# Reading a nanobody interface with a YitH acetyltransferase domain

The target is a YitH acetyltransferase (GNAT) domain-containing protein from Cyanobacteriota, possibly a single domain of it: MLSETHYSLRSRQDGQYLVARLRKGETETPAQYILLFKESYDALSYLNAHARDLANNFAVETLSGTQLKSLMQRWGFQGIGLVTEPLEPRVQFLVYERGFNL

The starting binder is a nanobody: AVQLQASGGGFVQPGGSLRLSCAASGFTFSIYAQGWFRQAPGKEREFVSAIRSGDGRTYYADSVKGRFTISRDNSKNTVYLQMNSLRAEDTATYYCAAWGPSLRRISVDFYWGQGTQVTVSS

Computed backbone of the complex, before any changes:
């Protein structure tokens, strides 16, 4: 699954990826899961449904499996949030195991 | 302080029922949805059910459709999960969650509390 090409949303303003931030308490640093979409249209639909005022601030970015592995290491994402139904309030969380360089 | 208090877990025989409750408080942002995720040992945390704040529309994972029912008491900001016809594969820690967009941080913020254990065994 993660070896396939996916689509992400990246801010034109600061280069940050759209993430789900998961926190258990207010004092904990939230775990960050990069939001991924199976199609570029799904990414745009998600943006228009949930962040319409900022839609022009985002670009859809294509991520290969290799690029995703690099991002997980460099950016410290805990995993991915896969969005297959962008208009529904659901996300599939997949935890990324550290040490995949081996 | 954001708090999510889940309760109602326990031991139950296959075919039995449980009702989980989740009281939510302390949110200062727009809540898009409230719902439930679960995690069995050695598995990924998976979506179970959600209720959308704006219109009350409900959503279910395919594995629980027809057996579980989510509902919300808006006066108490409390979400319930009625679990019927329980199976061994429903054994997991169940987490109550609330989430919504954070336009300031370019993110979707998820909050969840401590889980409540559900064990389905004969």
């Amino acid at each position: 699954m993660l070896s396939e090409t996916h689509y992400s949303l990246r801010s034109r303003q600061d280069g940050q990826y759209l993430v789900a931030r998961l926190r258990k308490g207010e004092t904990e640093t939230p775990a960050q899961y990069i939001l991924l979409f199976k199609e570029s249209y799904d990414a745009l639909s998600y943006l228009n449904a949930h962040a319409r005022d900022l839609a022009n601030n985002f670009a859809v970015e294509t991520l290969s499996g290799t690029q995703l592995k690099s991002l997980m290491q460099r950016w410290g994402f805990q995993g991915i949030g896969l969005v297959t139904e962008p208009l529904e309030p659901r996300v599939q969380f997949l935890v990324y195991e550290r040490g995949f360089n081996l | 302080a954001v708090q999510l208090q889940a309760s109602g877990g326990g031991f139950v025989q296959p075919g039995g029922s449980l009702r989980l409750s989740c009281a939510a408080s302390g949110f200062t942002f727009s809540i898009y949805a409230q719902g439930w995720f679960r995690q069995a040992p050695g598995k990924e945390r998976e979506f179970v059910s959600a209720i959308r704040s704006g219109d009350g529309r409900t959503y279910y994972a395919d594995s629980v459709k027809g057996r579980f029912t989510i509902s919300r008491d808006n006066s108490k900001n409390t979400v319930y999960l009625q679990m019927n016809s329980l199976r061994a594969e429903d054994t997991a820690t169940y987490y109550c969650a609330a989430w919504g967009p954070s336009l300031r941080r370019i993110s979707v913020d998820f909050y969840w509390g401590q889980g409540t254990q559900v064990t389905v065994s004969s």

Numbering is sequential along each chain, not by an antibody scheme. The binder's CDR3 loop pairs backbone to backbone with the target strand bearing Val19, Arg21 and Arg23, and reaches a helical surface around Leu54. CDR1 and CDR2 meet the target loop at Pro89, while framework residues lie against the target strand around Phe93.

All structures and binding effects here are computed, not measured. Each variant is compared with the reference, the best design so far.

## 1. Position 33

Q: What happens when CDR1 changes from alanine 33 to aspartate?

A: The substitution is predicted to diminish binding greatly. Ala33 rests against target Pro89, where a charge may be hard to accommodate. The variant cannot be placed reliably, so its contacts are unknown.

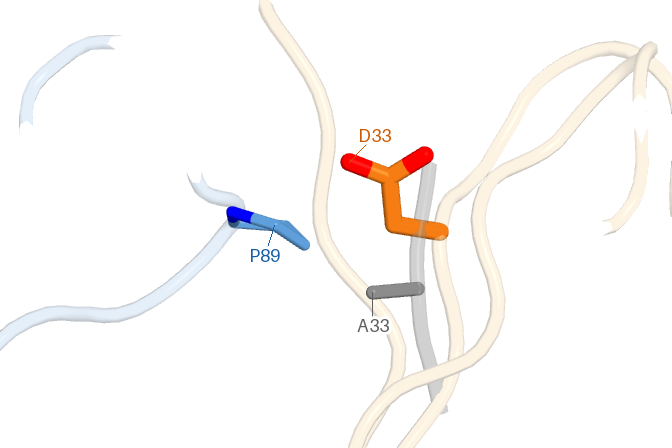
Alanine 33 to aspartate beside target Pro89, with the old side chain gray, the new one orange and the target blue. Throughout, dashed lines are the polar contacts of just the one model drawn; the text goes by what most predictions agree on, which may be fewer bonds.

## 2. Position 110

Q: How does phenylalanine 110 to tyrosine, in CDR3, fare?

A: It is predicted to boost binding and becomes the reference. Both rings touch target Ala20, Leu22, Val91 and Phe93, and the backbone pairing persists. Binder Ser107 gains a hydrogen bond to target Arg21, but the added hydroxyl has no evident partner.

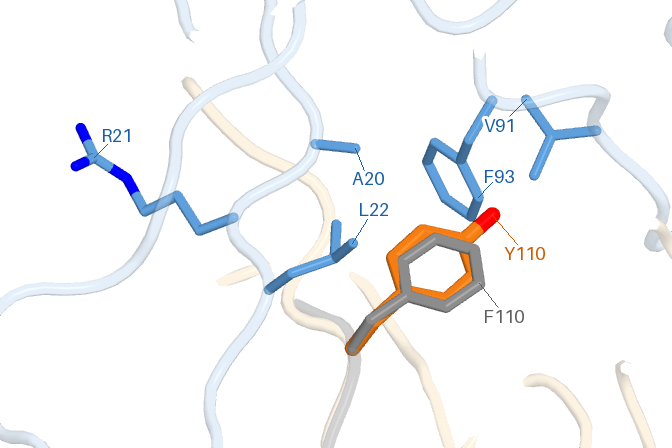
Phenylalanine 110 to tyrosine among target Ala20, Leu22, Val91 and Phe93.

## 3. Position 107

Q: What does serine 107 to valine do in CDR3?

A: Predicted binding is about unchanged, so serine stays. Valine keeps contact with target Val19 and Arg21 but loses the hydrogen bond to Arg21, suggesting that this bond is dispensable.

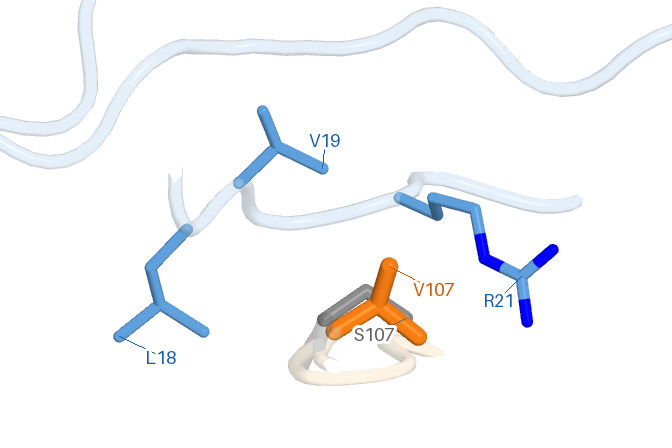
Serine 107 to valine near target Leu18, Val19 and Arg21.

## 4. Positions 107 and 110

Q: What if CDR3 combines serine 107 to asparagine with tyrosine 110 to valine?

A: By the model, this variant is far less likely to bind, and no dependable complex emerges. Removing the ring beside target Leu22 and Phe93 could be costly, though the substitutions are not separated.

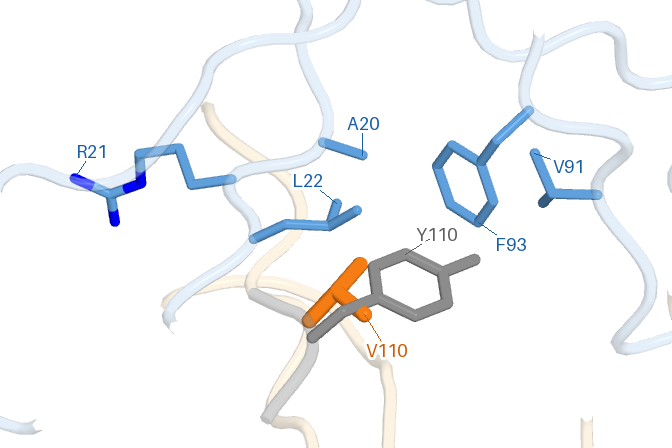
Tyrosine 110 to valine among target Ala20, Leu22, Val91 and Phe93.

## 5. Position 110

Q: How about tyrosine 110 to asparagine alone?

A: Predicted binding diminishes sharply, and the binder's placement becomes uncertain. A short polar side chain probably cannot replace a ring against the hydrophobic patch of target Ala20, Leu22, Val91 and Phe93.

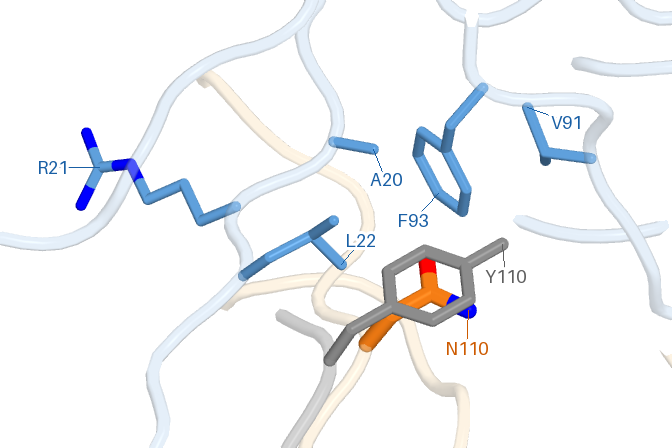
Tyrosine 110 to asparagine with target Ala20, Leu22, Val91 and Phe93.

## 6. Positions 50 and 107

Q: What comes of alanine 50 to leucine in CDR2, with serine 107 to tryptophan?

A: The pair is predicted to diminish binding greatly and yields no trustworthy arrangement. In the reference, Ala50 meets target Pro89, and Ser107 meets target Val19 and Arg21. Either larger replacement might crowd the interface.

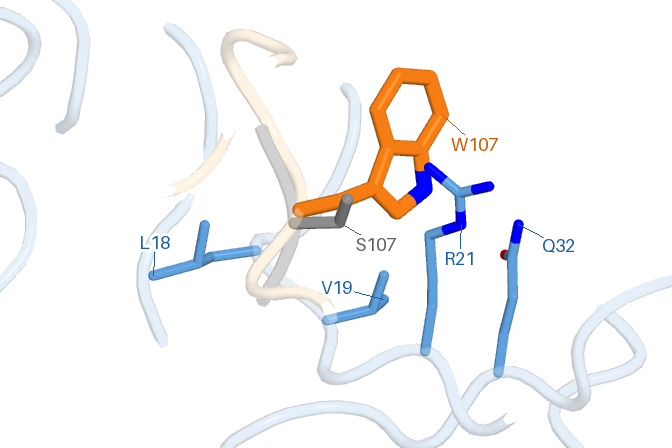
Serine 107 to tryptophan near target Leu18, Val19, Arg21 and Gln32.

## 7. Position 59

Q: What is the effect of tyrosine 59 to arginine in CDR2?

A: The model makes binding much less likely and settles on no reliable complex. Tyr59 lies against target Glu88 and Pro89. Arginine could in principle pair with glutamate, but the ring's flat surface may matter more.

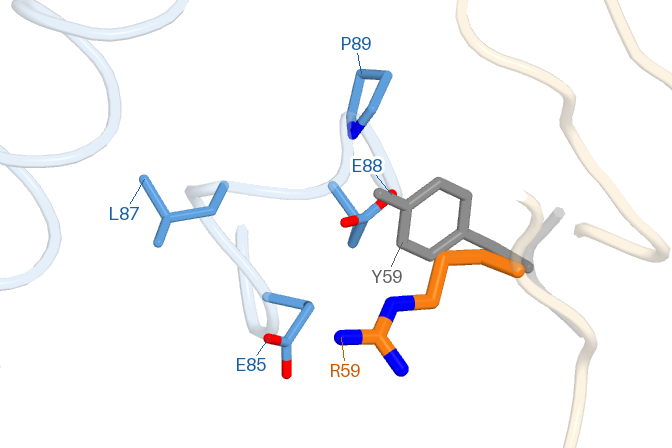
Tyrosine 59 to arginine near target Glu85, Leu87, Glu88 and Pro89.

## 8. Position 109

Q: How does aspartate 109 to isoleucine in CDR3 turn out?

A: It is predicted to diminish binding strongly. Asp109 only grazes target Arg21 and Arg23, yet may offset their positive charge. Isoleucine contacts Arg21 without that benefit. Binder Tyr110 also loses target Val91, and binder Arg52 loses its hydrogen bond to the target Leu87 backbone.

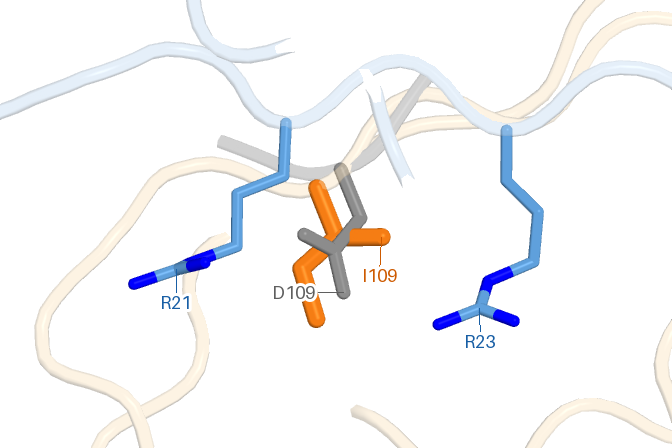
Aspartate 109 to isoleucine beside target Arg21 and Arg23.

## 9. Position 106

Q: What about isoleucine 106 to phenylalanine, also in CDR3?

A: This variant is more likely to bind, by the model, and becomes the reference. Isoleucine skims target Leu18, Val19 and Phe58, whereas phenylalanine settles against Phe58, plausibly helped by its longer, aromatic side chain. Binder Leu103 also gains contact with target Ala51.

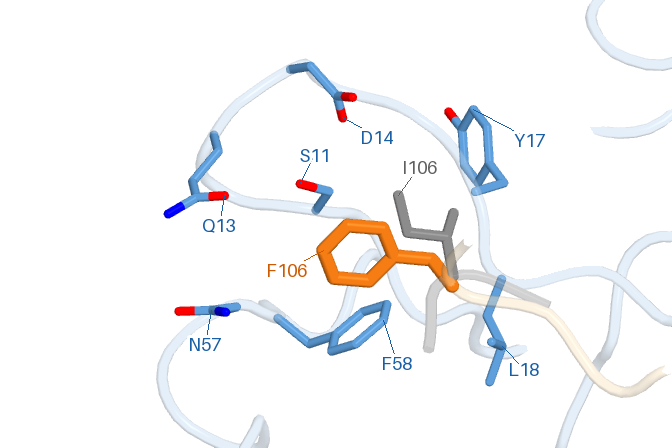
Isoleucine 106 to phenylalanine near target Leu18, Asn57 and Phe58.

## 10. Positions 106 and 111

Q: What follows from phenylalanine 106 to tryptophan plus tyrosine 111 to glutamate in CDR3?

A: Together they are predicted to diminish binding. Trp106 keeps target Phe58 and adds Leu54 and Asn57, while Glu111 forms a salt bridge with target Arg23. However, binder Arg52 and Ser107 lose hydrogen bonds to the target, which may outweigh those gains.

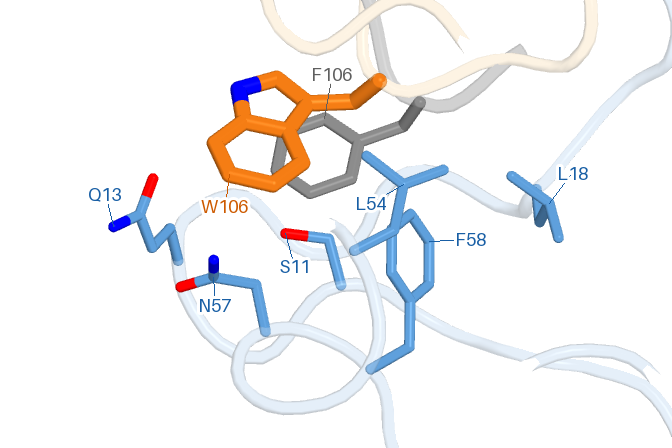
Phenylalanine 106 to tryptophan near target Leu54, Asn57 and Phe58.

## 11. Position 107

Q: How does serine 107 to glutamine compare?

A: The model finds it less likely to bind. Glutamine still touches target Arg21 but loses the hydrogen bond and the contact with target Val19. Since valine also lacks that bond, the Val19 contact or the extra length is the likelier explanation.

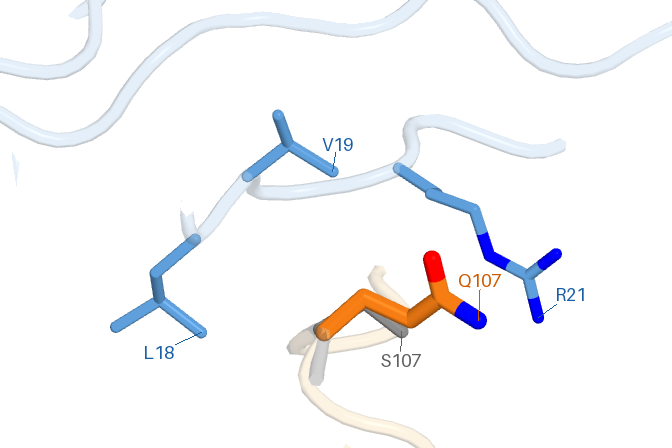
Serine 107 to glutamine near target Leu18, Val19 and Arg21.

## 12. Position 105

Q: What happens with arginine 105 to leucine in CDR3?

A: Predicted binding diminishes. Arg105 sits near the like charge of target Arg23, and leucine removes that repulsion but finds no lasting partner. Losses elsewhere, including binder Leu103 against target Ala51 and binder Ser107 against target Val19, suggest a shifted loop.

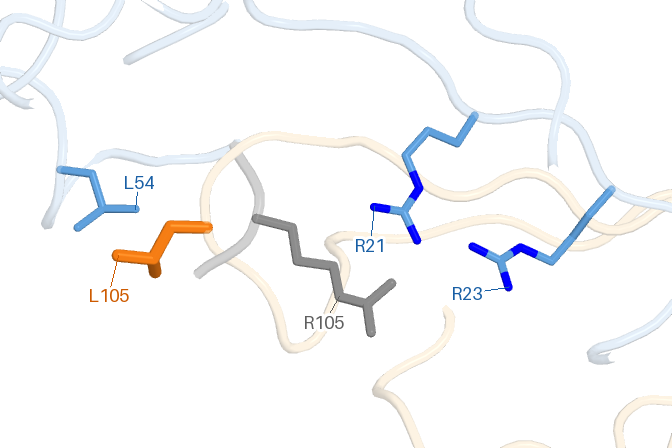
Arginine 105 to leucine with target Arg21, Arg23 and Leu54.

## 13. Positions 101 and 106

Q: What if CDR3 takes proline 101 to phenylalanine and phenylalanine 106 to lysine?

A: The pair is predicted to boost binding, and both enter the reference. Where proline only brushes target His50, Phe101 lies against target Tyr46, His50 and Ala51. Lys106 keeps target Phe58 and hydrogen bonds to Ser11 and Gln13, as suits a long hydrocarbon stem with a polar tip. Either substitution, or both, may supply the gain.

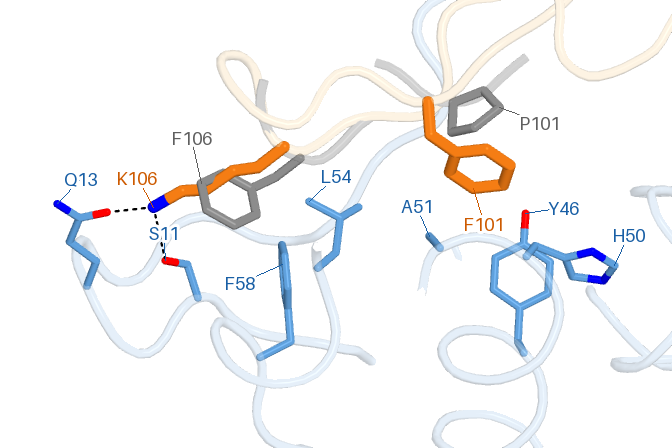
Proline 101 to phenylalanine and phenylalanine 106 to lysine with target Ser11, Gln13, Tyr46, His50, Ala51 and Phe58.

## 14. Position 111

Q: What does tyrosine 111 to valine do?

A: The variant is about as likely to bind, by the model, and the reference stands. Valine gives up tyrosine's contact with target Arg23, which therefore seems to contribute little.

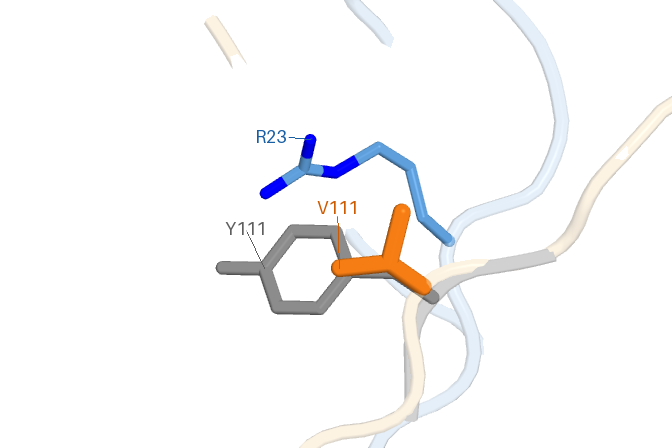
Tyrosine 111 to valine beside target Arg23.

## 15. Positions 32 and 59

Q: How do tyrosine 32 to leucine in CDR1 and tyrosine 59 to isoleucine in CDR2 fare together?

A: They are predicted to diminish binding greatly. Leu32 still touches target His50 and Pro89, and Ile59 still touches target Glu88 and Pro89. Losing Tyr32's hydrogen bond to His50, or either flat ring, could be responsible.

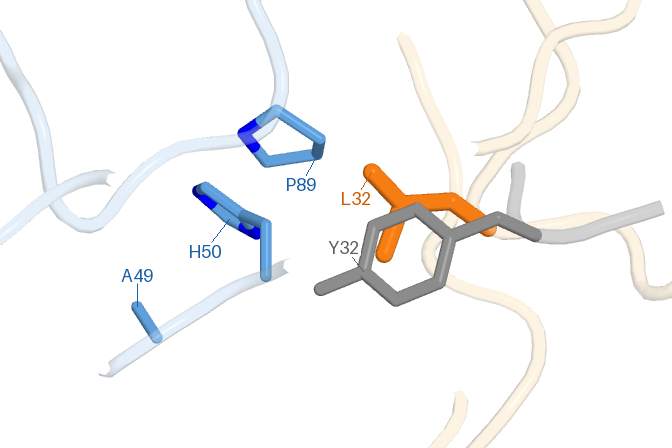
Tyrosine 32 to leucine near target Ala49, His50 and Pro89.

## 16. Position 101

Q: What results from phenylalanine 101 to serine?

A: Binding becomes far less likely, by the model. Serine keeps target Ala51 and hydrogen bonds to Asp53, but loses Tyr46 and His50. Binder Tyr32 also loses its bond to target His50. The ring's coverage of this helical surface appears important.

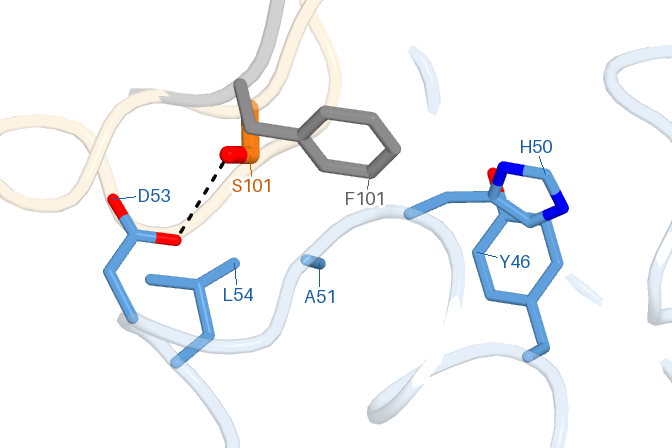
Phenylalanine 101 to serine near target Tyr46, His50, Ala51 and Asp53.

## 17. Position 99

Q: What about tryptophan 99 to methionine in CDR3?

A: This is predicted to diminish binding sharply. Methionine actually meets target Pro89 more fully than tryptophan does, so direct contacts do not explain the result. Tryptophan may support the loop's shape, since binder Lys106 trades its bond to target Gln13 for a salt bridge with Asp14.

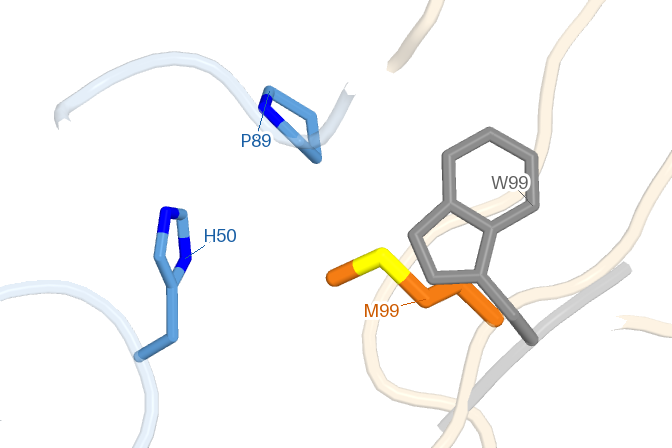
Tryptophan 99 to methionine near target His50 and Pro89.

## 18. Positions 106 and 110

Q: What comes of lysine 106 to glycine with tyrosine 110 to phenylalanine?

A: The model makes this variant much less likely to bind. Glycine loses the bonds to target Ser11 and Gln13, scarcely reaches Phe58 and may loosen the loop. Phe110 keeps the hydrophobic contacts and backbone pairing but reverses an earlier gain, so both substitutions may contribute.

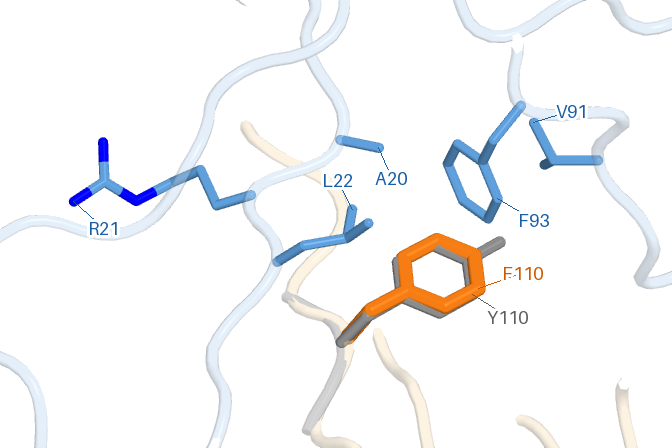
Tyrosine 110 to phenylalanine among target Ala20, Leu22, Val91 and Phe93.

## What this target wants from a binder

Variant 13 is the best overall, predicted to bind far better than the start. It carries proline 101 to phenylalanine, isoleucine 106 to lysine and phenylalanine 110 to tyrosine: AVQLQASGGGFVQPGGSLRLSCAASGFTFSIYAQGWFRQAPGKEREFVSAIRSGDGRTYYADSVKGRFTISRDNSKNTVYLQMNSLRAEDTATYYCAAWGFSLRRKSVDYYWGQGTQVTVSS

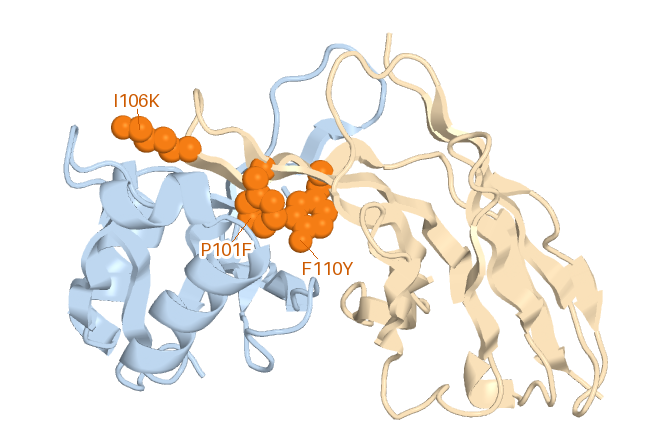
The final complex, with the target pale blue, the binder pale orange and side chains that differ from the start as orange spheres.

The predictions favor a binder whose Val108, Tyr110 and Trp112 pair their backbones with the target strand from Val19 to Arg23. They favor aromatic rings at binder position 110, preferably tyrosine, against target Leu22 and Phe93, and at 101, against target Tyr46 and His50. Position 106 does well reaching target Phe58, with phenylalanine or, alongside Phe101, lysine.

They also favor keeping binder Trp99, Arg105, Asp109, Tyr59 and probably Tyr32, with a compact serine or valine at 107, while position 111 tolerates valine. They disfavor aspartate at 33, a small polar residue in place of the rings at 101 or 110, and a long side chain at 107.